# Shaping a Minibinder Against an Impact N-Terminal Domain-Containing Protein

Target sequence, possibly a single domain of the protein: MFDKIISDRGSRYAVSGGPARSRDEAGELLAELRRNRRFAKATHNTWAAILSGEAVRDDDGEAGASQIILQMLERADLTDHVVIVTRWYGGKHLGGDRFRHVVAAVRHYLAGIGR

Starting binder, 82 residues: SEETLKRRLRRVVREYAAEAGPKARDALEGLLALFEYEYGEGDSDEGVDSAEAREAVARFLRASSAVSEAERRRLLREAFGN

The predicted pose of the binder on its target:
Amino acid sequence: MFDKIISDRGSRYAVSGGPARSRDEAGELLAELRRNRRFAKATHNTWAAILSGEAVRDDDGEAGASQIILQMLERADLTDHVVIVTRWYGGKHLGGDRFRHVVAAVRHYLAGIGR
Amino acid sequence: SEETLKRRLRRVVREYAAEAGPKARDALEGLLALFEYEYGEGDSDEGVDSAEAREAVARFLRASSAVSEAERRRLLREAFGN
Repeated sequence: MFDKIISDRGSRYAVSGGPARSRDEAGELLAELRRNRRFAKATHNTWAAILSGEAVRDDDGEAGASQIILQMLERADLTDHVVIVTRWYGGKHLGGDRFRHVVAAVRHYLAGIGR
Repeated sequence: SEETLKRRLRRVVREYAAEAGPKARDALEGLLALFEYEYGEGDSDEGVDSAEAREAVARFLRASSAVSEAERRRLLREAFGN
């Protein structure tokens, strides 16, 4: 878990993840994250994974963001691992910068796990 | 060269995004963000493999339901010449 990694115009970001080999295991990891009320109430918990060779992703309302996460995982050859970018909306639209922050969040996570 | 691959790709993608509906615009803005991560913000093609870059862009666009096959092919041709 890497919390408070980015703050921009009131929006705040965290990035997290963990091992998973199936959709069920990914679902358990996301359910565990959402047991924390702050994350359950986040505007977006966008995620992607490559699970036993199958690409799985969910924008969770941040359209386009999960594909970014997925391609970064593919580039890093990180499989059987979920990455979740969490955003709390701050009242101002970020335009294209919202995607720059998704990239920065995933980069931070990968560096944090030694990739 | 007068216009680098990186500059041309960004220009072409932005032109498509300017005329696109909201979903396609979001997808194209996502592509720009990912490309910037992979190859940097500058216009220099140093260290850029054109074929590899083309394939990465093509793969992103194929995964997007908001960008049609025809638009994808046209965009790739305008940006990469093929």

The site on this Impact N-terminal domain-containing protein is mostly helical. One target stretch presents Gln67, Ile68, Gln71, Met72, Glu74 and Arg75, and another presents Arg98, Phe99, Arg100, Val103 and Arg107. Target Ala63 and Gly64 lie in a loop, and Arg57 in a strand. The binder meets this surface with helices 2 and 3.

All structures and binding effects described here, however plausible, are computed predictions and not measurements. Each trial modifies the best design so far, called the incumbent, and substitutions always refer to the binder.

## Trial 1: Gly30Trp + Glu36Thr + Tyr37Val

In helix 2, Gly30 grazes target Ile68 and Phe99, Glu36 forms a salt bridge with target Arg100, and Tyr37 rests against target Met72, Val103 and Arg107. Applied to the starting design, these substitutions are predicted to disfavor binding strongly. No reliable complex emerges, and the blame cannot be assigned to any single change.

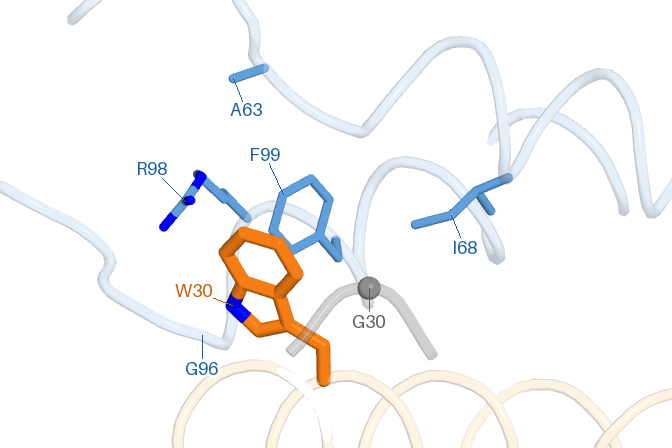
Gly30Trp is shown with target Ile68, Arg98 and Phe99, with the old residue gray, the new one orange and the target's residues blue. Throughout, dashed lines are the polar contacts of just the one model drawn; the text counts only contacts that most of the models share.

## Trial 2: Gly30Tyr

Here only Gly30, beside target Ile68 and Phe99, is replaced. Relative to the incumbent, the variant is expected to bind far worse. The binder can no longer be placed with confidence. Glycine has no side chain, so it probably permits a close approach that an aromatic ring obstructs.

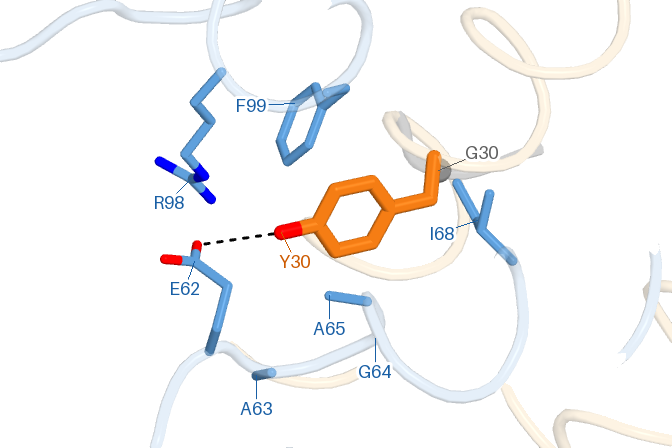
Gly30Tyr is shown with target Ala63, Gly64, Ile68 and Phe99.

## Trial 3: Gly30Phe + Phe60Leu + Ala63Arg

Gly30 now changes along with two helix 3 residues. Phe60 lies against target Gln67 and Gln71, and binder Ala63 touches Gln67; their backbones hydrogen-bond to target Gln71 and Arg57, respectively. Carrying these substitutions, the binder forms a predicted interaction far weaker than the incumbent's. Again there is no dependable pose. Bulk at position 30 could suffice to explain this, so the other substitutions cannot be judged.

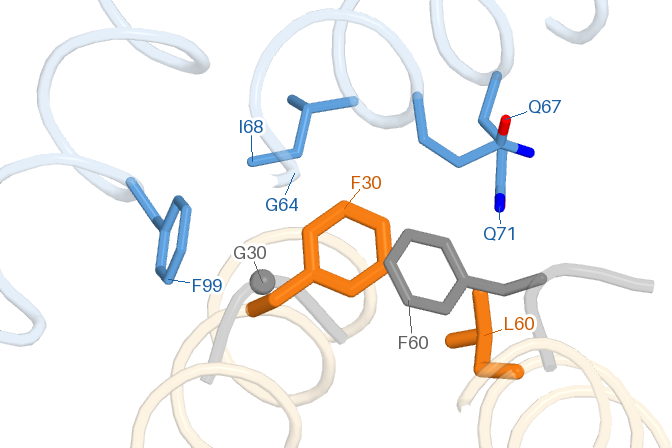
Gly30Phe and Phe60Leu are shown with target Gln67, Ile68, Gln71 and Phe99.

## Trial 4: Glu52Asp

Glu52, in helix 3, has no steady contact with the target. Introducing Glu52Asp is predicted to raise binding, and the variant becomes the incumbent. Asp52 forms a salt bridge with target Arg75, perhaps because the shorter side chain positions its charge better. Elsewhere, binder Glu29 gains a hydrogen bond to the backbone of target Gly96, and the backbone of binder Ala56 gains one to target Gln71.

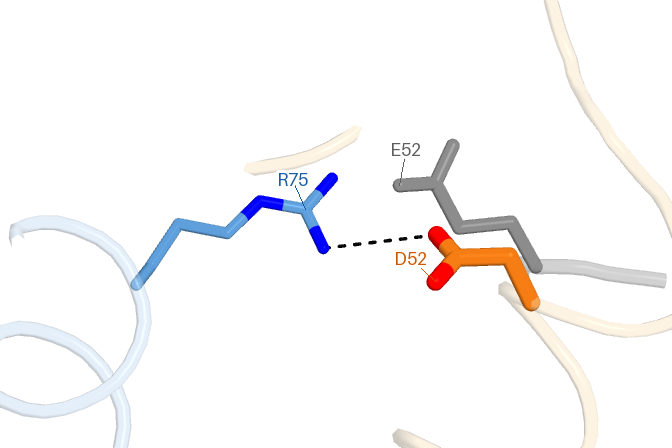
Glu52Asp is shown with target Arg75.

## Trial 5: Ala33Val

Ala33, in helix 2, sits against target Phe99 and Arg100. With Ala33Val, the modelled binder holds the target much less firmly, and the incumbent stands. Val33 keeps the Arg100 contact, but both it and binder Asp26 lose Phe99. In this sequence context, the branched side chain may disturb how the helix seats.

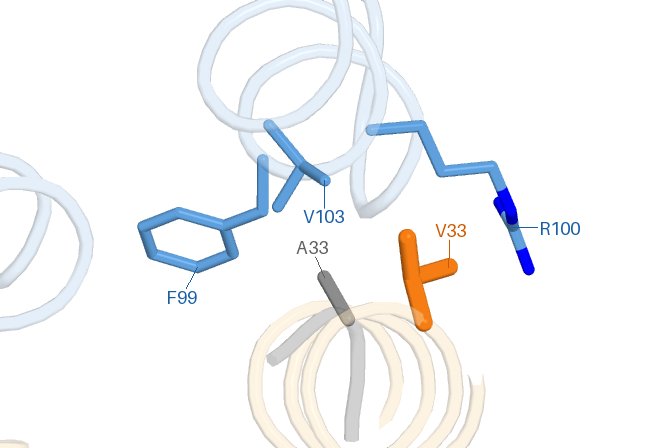
Ala33Val is shown with target Phe99, Arg100 and Val103.

## Trial 6: Glu38Asp

Glu38, in helix 2, lies along target Arg75 and pairs with its charge. Applied to the incumbent, Glu38Asp is computed to be binding-neutral and is not kept. Asp38 preserves both interactions, which may explain the tolerance, although binder Asp52 loses its salt bridge and the hydrogen bonds gained in trial 4 disappear.

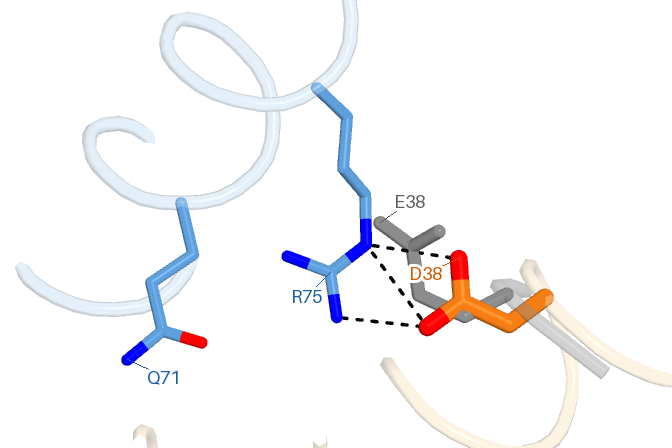
Glu38Asp is shown with target Gln71 and Arg75.

## Trial 7: Ala56Ser

Ala56, in helix 3, hydrogen-bonds to target Gln71 through its backbone. Relative to the incumbent, Ala56Ser is expected to bind better, and it is carried forward. Ser56 retains the backbone bond and also bonds to Gln71 through its side chain. The small hydroxyl likely gives the glutamine amide a partner without crowding it.

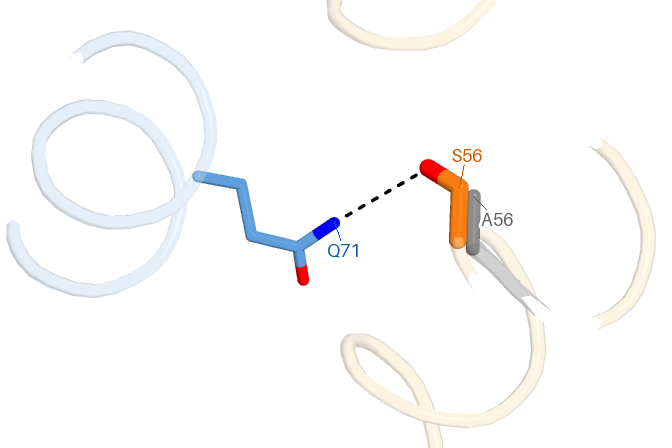
Ala56Ser is shown with target Gln71.

## Trial 8: Gly30Lys

A long, flexible, positive residue replaces Gly30 next to target Ile68 and Phe99. Carrying Gly30Lys, the binder forms a far weaker predicted interaction than the incumbent does. No trustworthy pose results. Since lysine and tyrosine fare alike despite their different chemistry, lack of room is the likeliest cause.

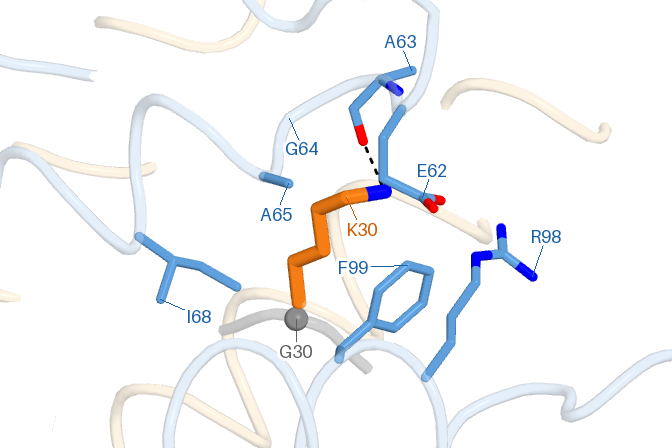
Gly30Lys is shown with target Ala63, Ile68, Arg98 and Phe99.

## Trial 9: Tyr37Asp

The ring of Tyr37 covers target Met72, Val103 and Arg107. Introducing Tyr37Asp is predicted to lower binding, so tyrosine stays. Asp37 forms salt bridges with target Arg75 and Arg107 and still touches Val103, but leaves Met72. Binder Ser56 and Arg59 also lose their bonds to target Gln71 and Glu74. The new charge pairs apparently cannot repay these losses.

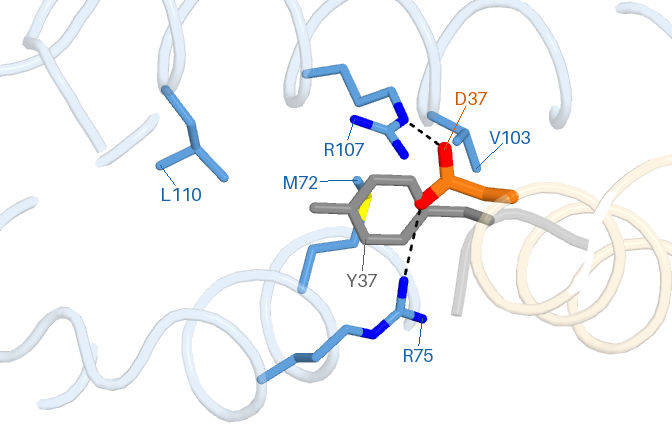
Tyr37Asp is shown with target Met72, Arg75, Val103 and Arg107.

## Trial 10: Leu34Met

Leu34, in helix 2, leans on target Gln71. With Leu34Met, the binder is expected to hold the target less firmly, and leucine is retained. Met34 reaches target Met72 as well, but binder Asp52 loses its bridge to target Arg75, and binder Ser56 its bonds to Gln71. The longer chain may unsettle these polar contacts.

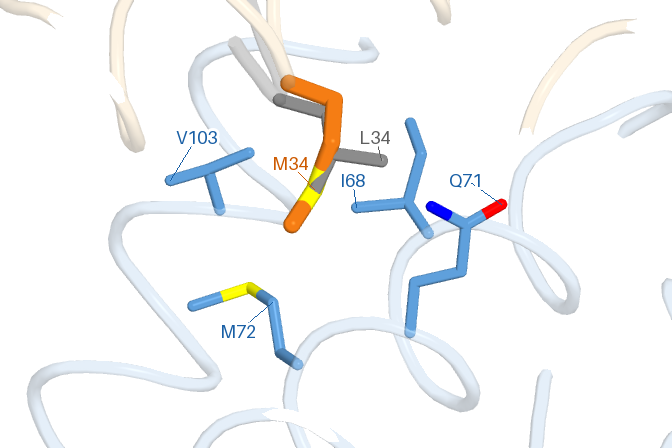
Leu34Met is shown with target Ile68, Gln71, Met72 and Val103.

## Trial 11: Tyr39Phe

Tyr39, in helix 2, only brushes target Arg75. Applied to the incumbent, Tyr39Phe is predicted to favor binding and is adopted. Phe39 lacks the hydroxyl but touches Arg75 just as lightly, so the contacts do not explain the gain.

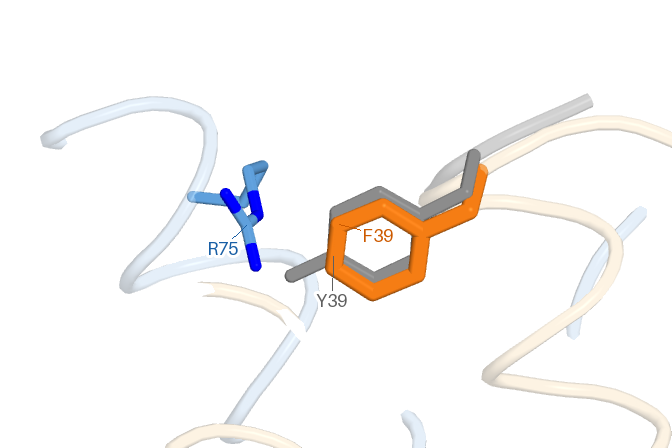
Tyr39Phe is shown with target Arg75.

## Trial 12: Arg59Leu

Arg59, in helix 3, forms a salt bridge with target Glu74. Relative to the incumbent, Arg59Leu is computed to bind far worse and is rejected. Leu59 merely skims target Gln67 and Gln71, and binder Glu29 loses its hydrogen bond to target Gly96. The likely cost is a charge pair removed with little packing in return.

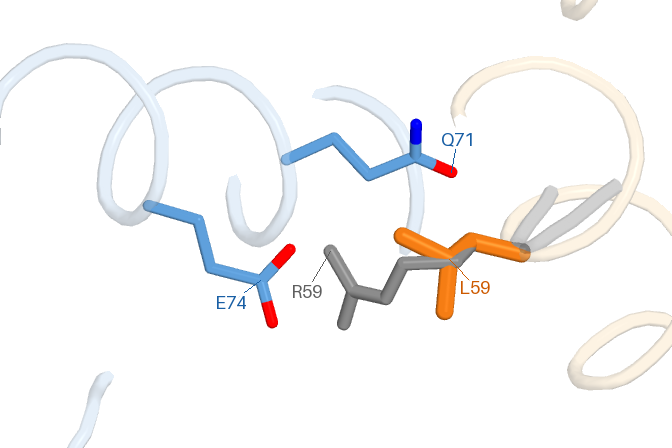
Arg59Leu is shown with target Gln71 and Glu74.

## Trial 13: Asp26Ser

Asp26, in helix 2, forms a salt bridge with target Arg98 and contacts target Phe99. Carrying Asp26Ser, the binder forms a predicted interaction that roughly matches that of the incumbent, which stays in place. Ser26 hydrogen-bonds to Arg98 and the backbone of target Ala63, while binder Glu29 picks up a salt bridge to Arg98. Gains and losses seem to cancel.

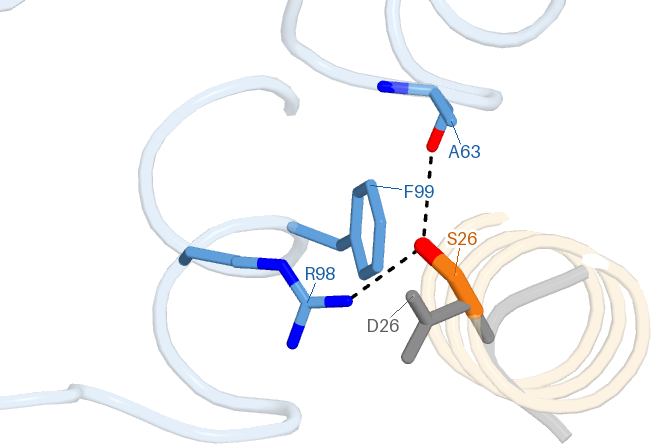
Asp26Ser is shown with target Ala63, Arg98 and Phe99.

## Trial 14: Ala63Ser

Binder Ala63 rests on target Gln67. Introducing Ala63Ser is expected to leave binding essentially intact, and it is not carried forward. Ser63 makes the same contact, suggesting that either small residue fits, despite some shifts elsewhere.

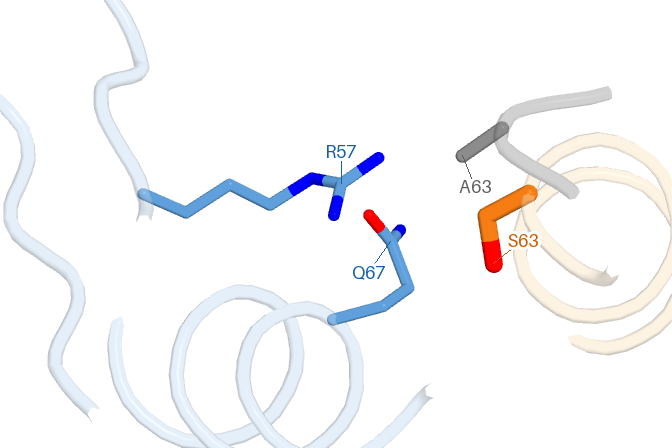
Ala63Ser is shown with target Arg57 and Gln67.

## Trial 15: Glu38Ile

Glu38 meets target Arg75 through both packing and charge. With Glu38Ile, the modelled binder holds the target about as firmly, and the incumbent remains. Ile38 keeps the packing without the salt bridge, and binder Ser56 loses its side-chain bond to target Gln71. The charge at position 38 appears dispensable, possibly because binder Asp52 also pairs with Arg75.

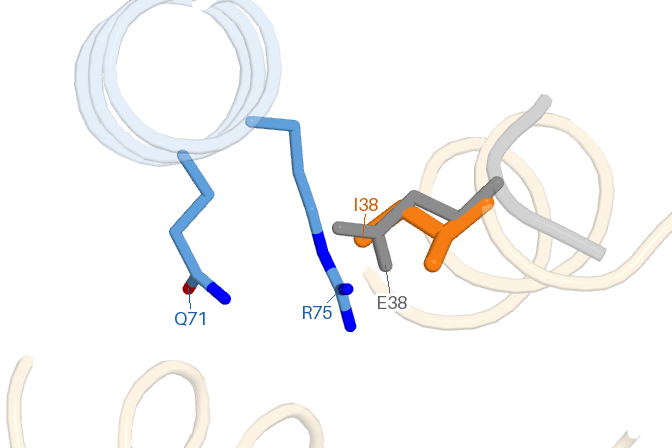
Glu38Ile is shown with target Gln71 and Arg75.

## Trial 16: Ala27Ile

Ala27, in helix 2, makes no lasting target contact. Applied to the incumbent, Ala27Ile is predicted to favor binding and is kept. Ile27 reaches target Phe99, although binder Ala33 loses contact with that ring, and binder Asp26 gains contacts with target Gly95 and Gly96. The larger side chain plausibly buries more nonpolar surface.

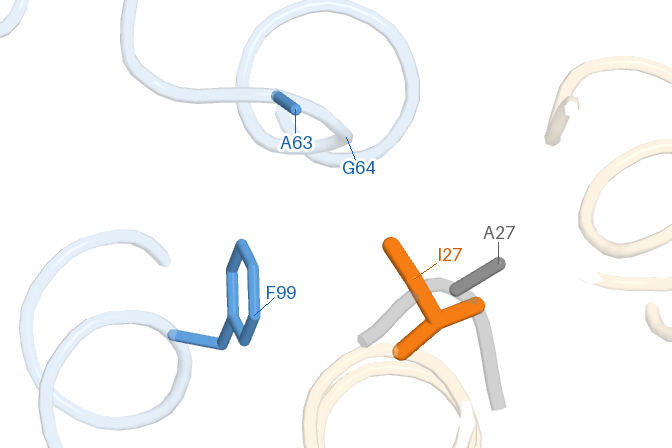
Ala27Ile is shown with target Ala63, Gly64 and Phe99.

## Trial 17: Val13Ile + Asp26Ser + Ala33Val

Val13, in helix 1, has no steady target contact. Asp26 now engages target Gly95, Gly96 and Arg98, and Ala33 touches target Arg100. Relative to the incumbent, the combination is expected to bind better, and all three substitutions are kept.

Ile13 likewise makes no steady contact. Ser26 hydrogen-bonds to Arg98 and the backbone of target Ala63, and Val33 lies against target Phe99 and Arg100. Binder Ile27 now meets target Ala63, while binder Glu29 trades target Gly96 for Arg98 and Phe99. Singly, in earlier backgrounds, Asp26Ser is predicted to be neutral and Ala33Val very harmful. A reseated helix may now accommodate valine, but no one substitution can be credited.

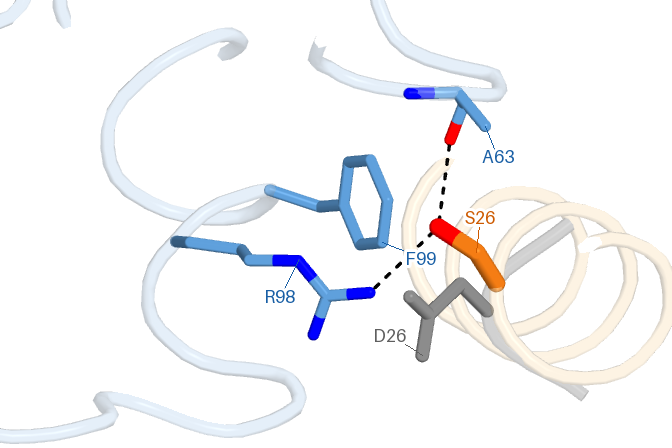
Asp26Ser is shown with target Ala63, Arg98 and Phe99, with the old binder superimposed on the new pose.

## Trial 18: Phe39Trp

Phe39 makes glancing contact with target Arg75. Carrying Phe39Trp, the binder forms a computed interaction far weaker than the incumbent's, so phenylalanine stays. Trp39 still only grazes Arg75, while binder Ile27, Leu34 and Phe60 lose contact with target Ala63, Ile68 and Gly64, respectively. The larger ring may act indirectly, since its own contacts do not explain the drop.

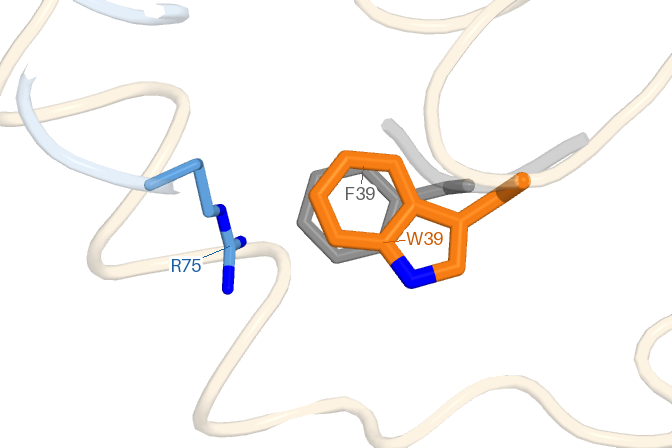
Phe39Trp is shown with target Arg75.

## The final design

The best design is that of trial 17, which is predicted to bind far better than the start. It carries Val13Ile + Asp26Ser + Ala27Ile + Ala33Val + Tyr39Phe + Glu52Asp + Ala56Ser, and its interface is modelled with confidence.

Final sequence: SEETLKRRLRRVIREYAAEAGPKARSILEGLLVLFEYEFGEGDSDEGVDSADARESVARFLRASSAVSEAERRRLLREAFGN

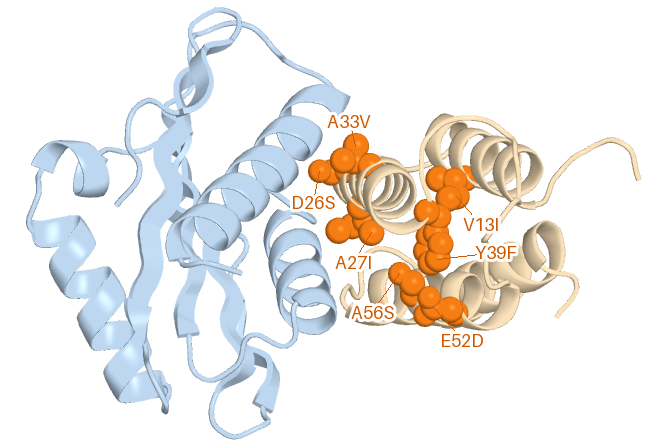
The whole final complex is shown with the target pale blue, the binder pale orange and the side chains that differ from the start as orange spheres.

## What this target wants from a binder

On binder helix 2, the predictions favor glycine at position 30 amid nonpolar side chains: Ile27 by target Ala63, Leu34 on target Ile68 and Gln71, and Tyr37 across target Met72, Val103 and Arg107. Binder Glu29 and Glu36 pair with target Arg98 and Arg100, though neither is tested alone. Phenylalanine is preferred at position 39, while positions 26 and 38 can give up their charge.

On helix 3, they favor polar partners: Asp52 for target Arg75, Ser56 for target Gln71 and Arg59 for target Glu74. Binder Phe60 and a small residue at position 63 cover target Gln67.

The predictions argue against bulk at binder position 30, methionine at 34, aspartate at 37, tryptophan at 39 and leucine at 59. Valine at 33 depends on context and is best judged together with its neighbors.